Engineer: The target is Bos d 2, a cattle allergen. Its site spans several strands, nearby loops and a short helical stretch, mixing hydrophobic and charged side chains.

Target sequence: QETPAEIDPSKIPGEWRIIYAAADNKDKIVEGGPLRNYYRRIECINDCESLSITFYLKDQGTCLLLTEVAKRQEGYVYVLEFYGTNTLEVIHVSENMLVTYVENYDGERITKMTEGLAKGTSFTPEELEKYQQLNSERGVPNENIENLIKTDNCPP

Starting minibinder: MEEEKEIVAVSRSPARYNKKTGLYSWFLAAFYEDDDGINRLARSYLYKSKDKDADDFEEKLLR

A model of the two together, with the target as the first chain:
Amino acid sequence: QETPAEIDPSKIPGEWRIIYAAADNKDKIVEGGPLRNYYRRIECINDCESLSITFYLKDQGTCLLLTEVAKRQEGYVYVLEFYGTNTLEVIHVSENMLVTYVENYDGERITKMTEGLAKGTSFTPEELEKYQQLNSERGVPNENIENLIKTDNCPP
Amino acid sequence: MEEEKEIVAVSRSPARYNKKTGLYSWFLAAFYEDDDGINRLARSYLYKSKDKDADDFEEKLLR
Repeated sequence: QETPAEIDPSKIPGEWRIIYAAADNKDKIVEGGPLRNYYRRIECINDCESLSITFYLKDQGTCLLLTEVAKRQEGYVYVLEFYGTNTLEVIHVSENMLVTYVENYDGERITKMTEGLAKGTSFTPEELEKYQQLNSERGVPNENIENLIKTDNCPP
Repeated sequence: MEEEKEIVAVSRSPARYNKKTGLYSWFLAAFYEDDDGINRLARSYLYKSKDKDADDFEEKLLR
């Protein structure tokens, strides 16, 4: 049995930029979608029992800076309310890459989504391949990948 | 006793159309400002209407 056994929690906090997102329901992550969120920072609270996530949401082209707190449920699965009920799981973290898997329930539909984050502004070819592998493992279609970094024109 | 939060911003997603129901839908949100001056979600709704130009969103967000 493999846990997400390669998660080093000391690598979770830091400054992060979202490079890609993918979802089985693209409506959530296309331009103007509620889950098209441009990451800036993840902070651990109380030894990562909570994550403080700071990011921008665009409203009609205007960047709105937000912070939300996700509370640990078990392992590296966190829960938060944001346009519905979400579980957010850290499924991969390395020196320069962090991938989340999110299930969002908006009151009617469950959306399965991943977010590929980097310390820089791009993935290497190996990191892109890893991201695509993780999408496949979670049933998130790779044809639905959105290139978020290209539309991240929000402040630092 | 919960502290009353003043809404400082609202947002609306683009409309989506469901052919099976004939309804448009929007994700609406209201935000308050936390103690550090940063926005946080106060509440959100999945709002539906037959009218693609529906504009009673403020009532939904402020209730």

Analyst: All structures and outcomes here are computed predictions, not measurements. The starting binder pairs a strand with the target's backbone at Leu65 and Thr67, and its sheet covers target Tyr83.

Engineer: What does Arg40Thr+Leu41Asn do? Binder Arg40 contacts target Thr67 and forms a salt bridge with Glu68, while binder Leu41 touches target Glu68 and Phe82.

Analyst: It is predicted to diminish binding sharply, leaving no reliable pose. Losing a charge pair and a hydrophobic contact together may loosen this strand.

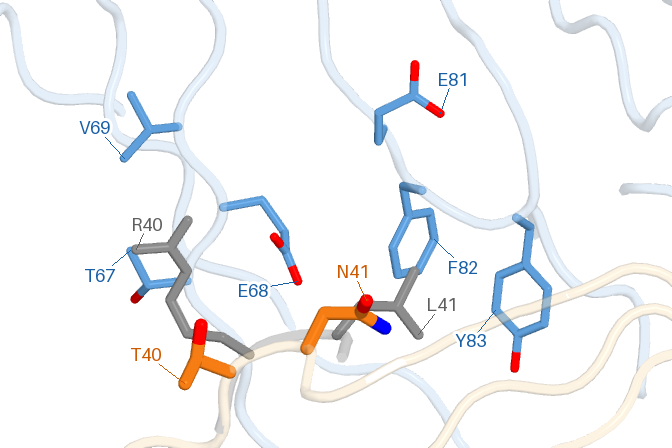
Arg40Thr+Leu41Asn near target Thr67, Glu68 and Phe82, with old side chains gray, new ones orange and target residues blue. Dashes in these pictures mark polar contacts in a single prediction; only those that persist from model to model count as bonds in the text.

Engineer: And Pro14Asn+Ser44Trp? The loop proline rests on target Gly32, the strand serine on target Tyr83.

Analyst: Predicted binding diminishes. Binder Asn14 hydrogen-bonds to the target backbone at Glu31 and Gly32, and the tryptophan covers target Tyr83, Gly84 and Asp106. However, binder Leu46 leaves target Glu108, so the added bulk may displace a neighbour.

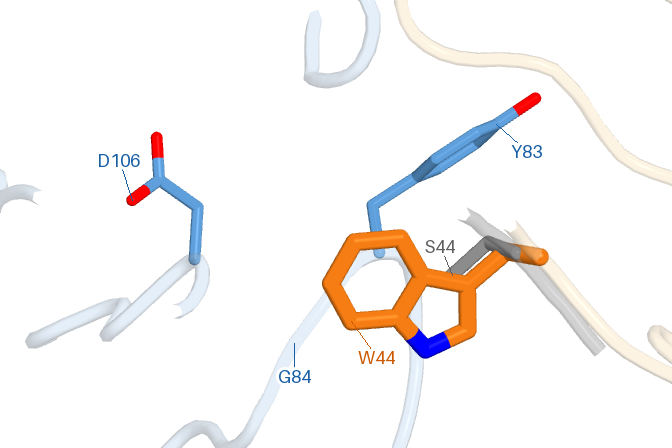
Ser44Trp beside target Tyr83, Gly84 and Asp106.

Engineer: What about Arg12Asp+Ser13Leu? Binder Arg12 bonds through its backbone to target Asp59, and the loop serine grazes target Gly32.

Analyst: This mutant is expected to diminish binding greatly, and its placement is uncertain. The new aspartate might repel target Asp59, though the leucine could also contribute.

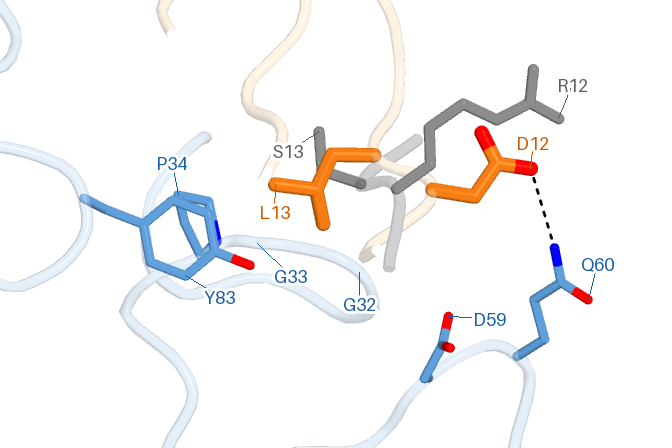
Arg12Asp+Ser13Leu with target Gly32, Pro34 and Asp59.

Engineer: Ser11His+Leu46Ile changes two strand residues, which touch target Asp59 and Glu108 respectively. How does it fare?

Analyst: It is predicted to boost binding and becomes the current lead. The histidine packs against target Leu57, Asp59 and Tyr83, hydrogen-bonding to Tyr83 and the backbones of Gly32 and Lys58. The isoleucine reaches target Asp106 as well as Glu108, and binder Ala29 gains a backbone bond to target Tyr83. Either edit could explain the gain.

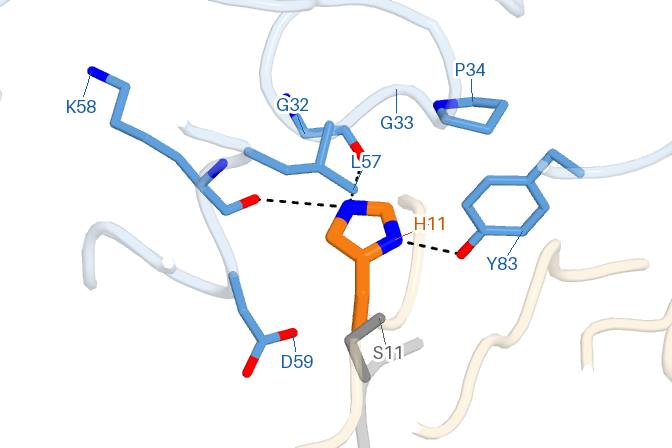
Ser11His among target Gly32, Leu57, Lys58, Asp59 and Tyr83.

Engineer: On that lead, what about Pro14Tyr+Ile46Lys? The proline lies against target Gly32, the isoleucine against target Asp106 and Glu108.

Analyst: Modelled binding diminishes steeply, with no dependable pose. Lysine looks suited to those acids, but it may sacrifice packing, or the loop may not accommodate tyrosine.

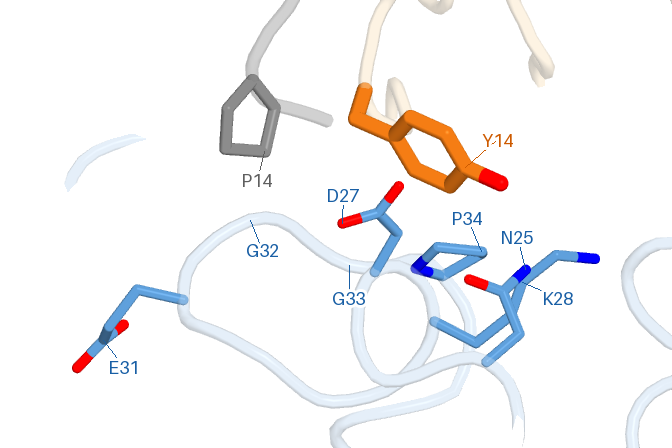
Pro14Tyr near target Glu31, Gly32 and Pro34.

Engineer: And Arg12His+Leu28Phe? The arginine has its backbone bond to target Asp59, while the leucine, in the third strand, only brushes target Tyr83.

Analyst: The pair is predicted to diminish binding severely. Both new residues make only glancing contact, and backbone bonds from binder positions 12 and 29 disappear. Those losses may outweigh small gains elsewhere, though they hardly explain so large a drop.

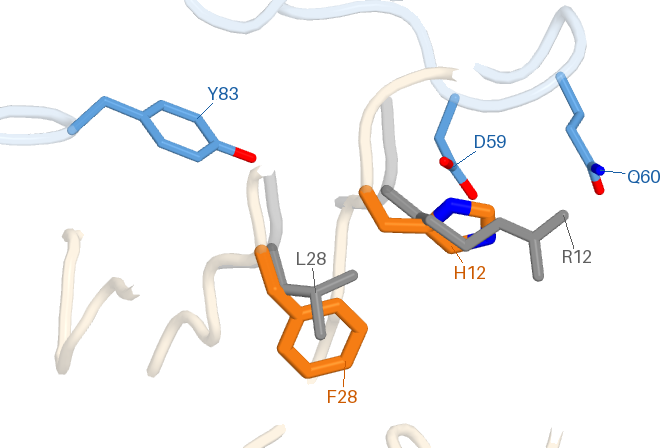
Arg12His+Leu28Phe with target Asp59, Gln60 and Tyr83.

Engineer: What happens with Ser13Gln+Arg40Lys? In the current lead, the serine skims target Gly32 and Pro34, and the arginine only lightly meets target Thr67, Glu68 and Val69.

Analyst: Computed binding diminishes greatly, and no trustworthy pose emerges. Such light contacts don't account for this. Perhaps the binder's loop needs a small residue at 13.

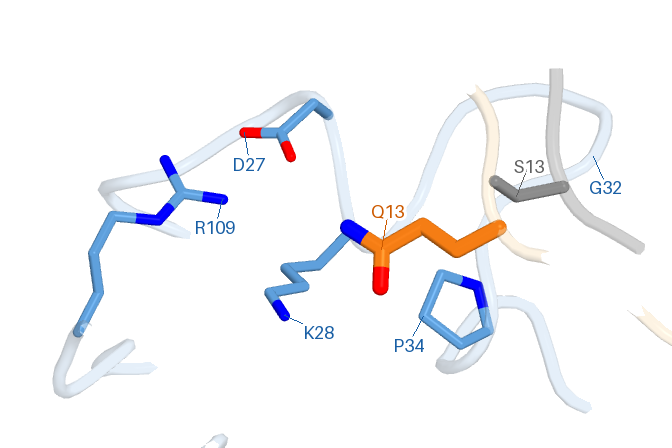
Ser13Gln near target Lys28, Gly32 and Pro34.

Engineer: How about Ala29Tyr+Ile38Asn? Both sit in strands, the alanine packed and backbone-bonded against target Tyr83, the isoleucine touching target Thr67.

Analyst: They are predicted to diminish binding drastically, and the binder cannot be placed reliably. Tyrosine may crowd a spot where alanine fits closely, while asparagine gives up hydrophobic surface.

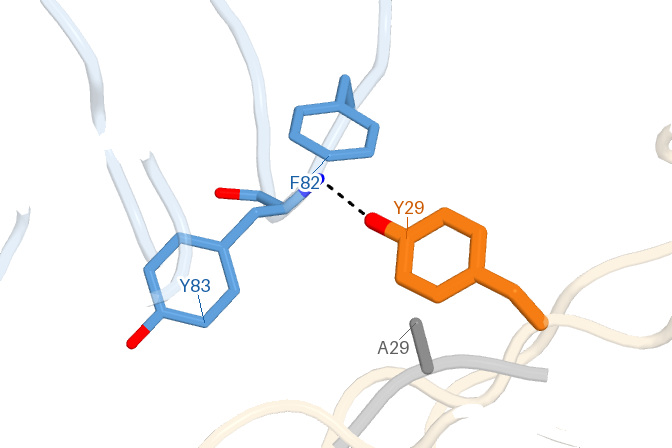
Ala29Tyr beside target Phe82 and Tyr83.

Engineer: And Phe27Asp+Asn39Leu? Binder Phe27, in the third strand, contacts target Lys28, Pro34 and Tyr83. Binder Asn39, in the fourth, bonds to the target backbone at Leu65 and Thr67.

Analyst: This is predicted to boost binding, so both edits join the current lead. The aspartate forms a salt bridge with target Lys28, despite sitting near the target's acidic Asp27 and Asp106. The leucine maintains strand pairing and lies against target Leu64 and Leu66. Charge pairing and hydrophobic cover are both plausible causes.

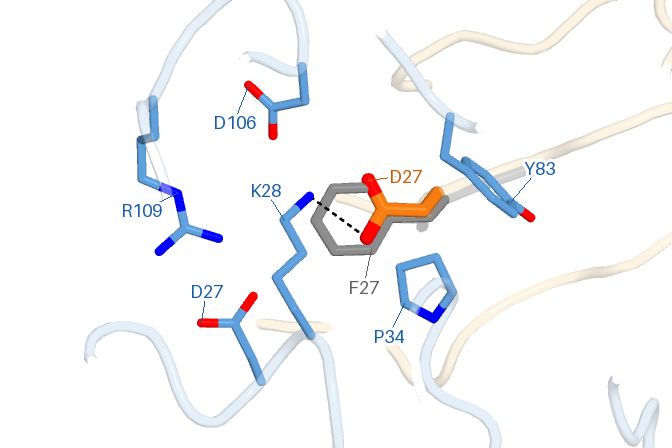
Phe27Asp among target Asp27, Lys28, Pro34, Tyr83 and Asp106.

Engineer: What does His11Leu+Pro14Ser do? The histidine bonds to target Gly32 and Tyr83 and touches Pro34, Leu57 and Asp59. The proline still meets target Gly32.

Analyst: Expected binding diminishes slightly. The leucine touches target Asp59 and Leu64, while the serine bonds to the target backbone at Glu31 and Gly32. Losing histidine's hydrogen bonds, along with backbone bonds from binder Arg12 and Ala29, may cost a little more than is gained.

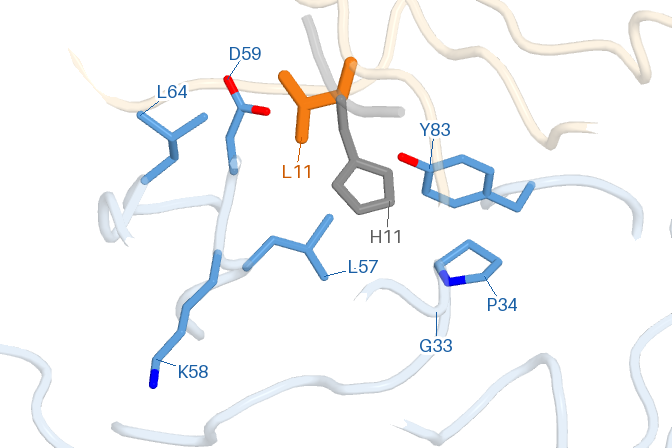
His11Leu with target Leu57, Asp59, Leu64 and Tyr83.

Engineer: And His11Ser+Lys48Tyr? The histidine has those same contacts, and the lysine, in the fourth strand, forms a salt bridge with target Glu108.

Analyst: Predicted binding is essentially unchanged, so the current lead stays. Serine hydrogen-bonds to target Asp59, and tyrosine bonds to and rests against target Glu108. Either histidine matters less than its contacts suggest, or tyrosine compensates.

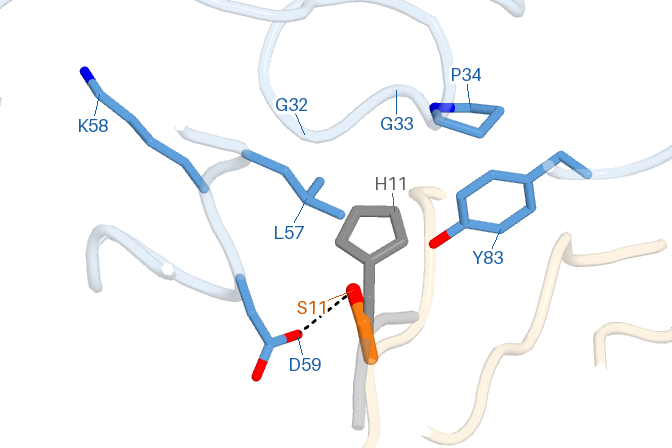
His11Ser near target Gly32, Asp59 and Tyr83.

Engineer: What about Asp27Gln+Leu28Phe? Binder Asp27 pairs with target Lys28 and touches Pro34 and Tyr83, close to the target's acids. Binder Leu28 scarcely reaches target Tyr83.

Analyst: The mutant is predicted to boost binding slightly and becomes the current lead. Glutamine hydrogen-bonds to target Lys28, keeps the packing and adds a backbone bond to target Tyr83, probably also easing repulsion. The phenylalanine remains peripheral. Its presence here suggests that Arg12His drove the earlier loss.

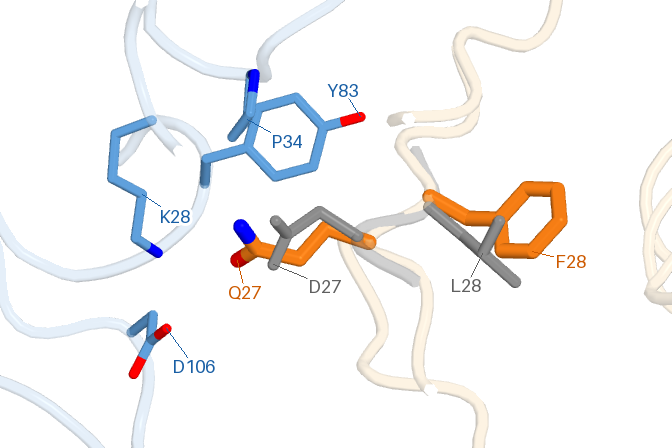
Asp27Gln+Leu28Phe with target Lys28, Pro34, Tyr83 and Asp106.

Engineer: And Ala9Tyr+Arg40Thr? The alanine, in the first strand, grazes target Leu64. The arginine now bonds to the backbone of target Thr67 and pairs with Glu68.

Analyst: These are predicted to diminish binding. Tyrosine gains contacts with target Asp59 and Leu64, and threonine keeps the bond to target Thr67 but loses the salt bridge. Binder His11 and Arg12 also lose contacts, so disruption on either strand could be responsible.

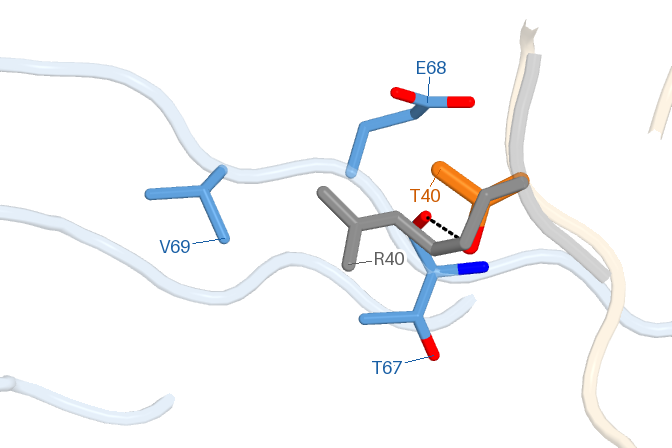
Arg40Thr beside target Thr67, Glu68 and Val69.

Engineer: How does His11Trp+Ser13Asn fare? The histidine bonds to target Gly32, Lys58 and Tyr83 and touches Leu57 and Asp59. The serine skims target Gly32 and Pro34.

Analyst: Modelled binding diminishes sharply, without a credible pose. Tryptophan may be too large for that space, or replacing the serine may disturb the loop.

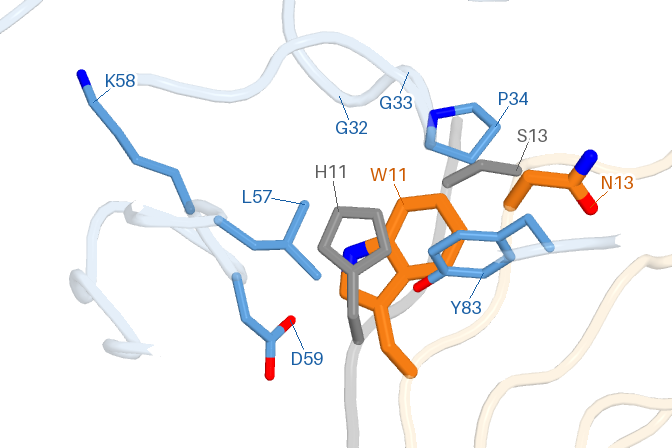
His11Trp+Ser13Asn among target Gly32, Pro34, Asp59 and Tyr83.

Engineer: Which design comes out best overall?

Analyst: The one carrying Ser11His+Phe27Gln+Leu28Phe+Asn39Leu+Leu46Ile. Together these edits are predicted to boost binding greatly over the start, with a confidently modelled interface.

Final sequence: MEEEKEIVAVHRSPARYNKKTGLYSWQFAAFYEDDDGILRLARSYIYKSKDKDADDFEEKLLR

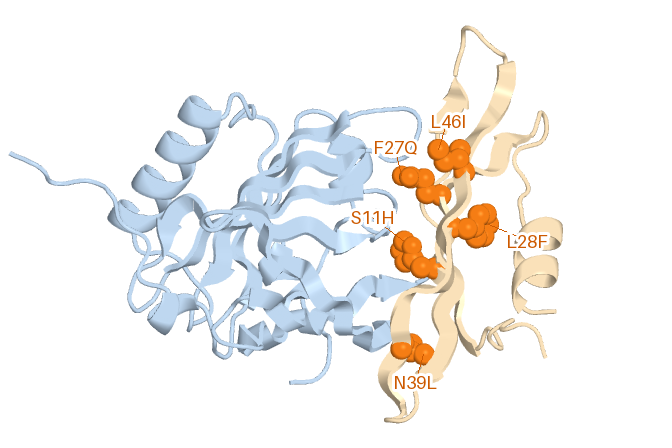
The final complex, with the target pale blue, the binder pale orange and side chains that differ from the start as orange spheres.

Engineer: So what does this target want from a binder?

Analyst: The predictions favor a strand paired with the target backbone around Thr67, supported by hydrophobic binder residues Phe31, Leu39 and Leu41 over target Leu64, Leu66 and Phe82. Around target Tyr83, they favor a small binder residue at 29, a neutral hydrogen-bonding one at 27 and a modestly sized polar one at 11, where histidine is retained but serine does about as well alongside Lys48Tyr. Binder Arg16, Arg40 and Lys48 meet target Asp27, Glu68 and Glu108 respectively, while binder Ile46 covers target Asp106 and Glu108.

They disfavor very bulky aromatics at binder positions 11, 29 and 44, and replacing binder Arg12, Ser13, Pro14 or Arg40. Because the edits come in pairs, each warning is an inference. Extra contacts also seem a poor trade when they displace existing ones.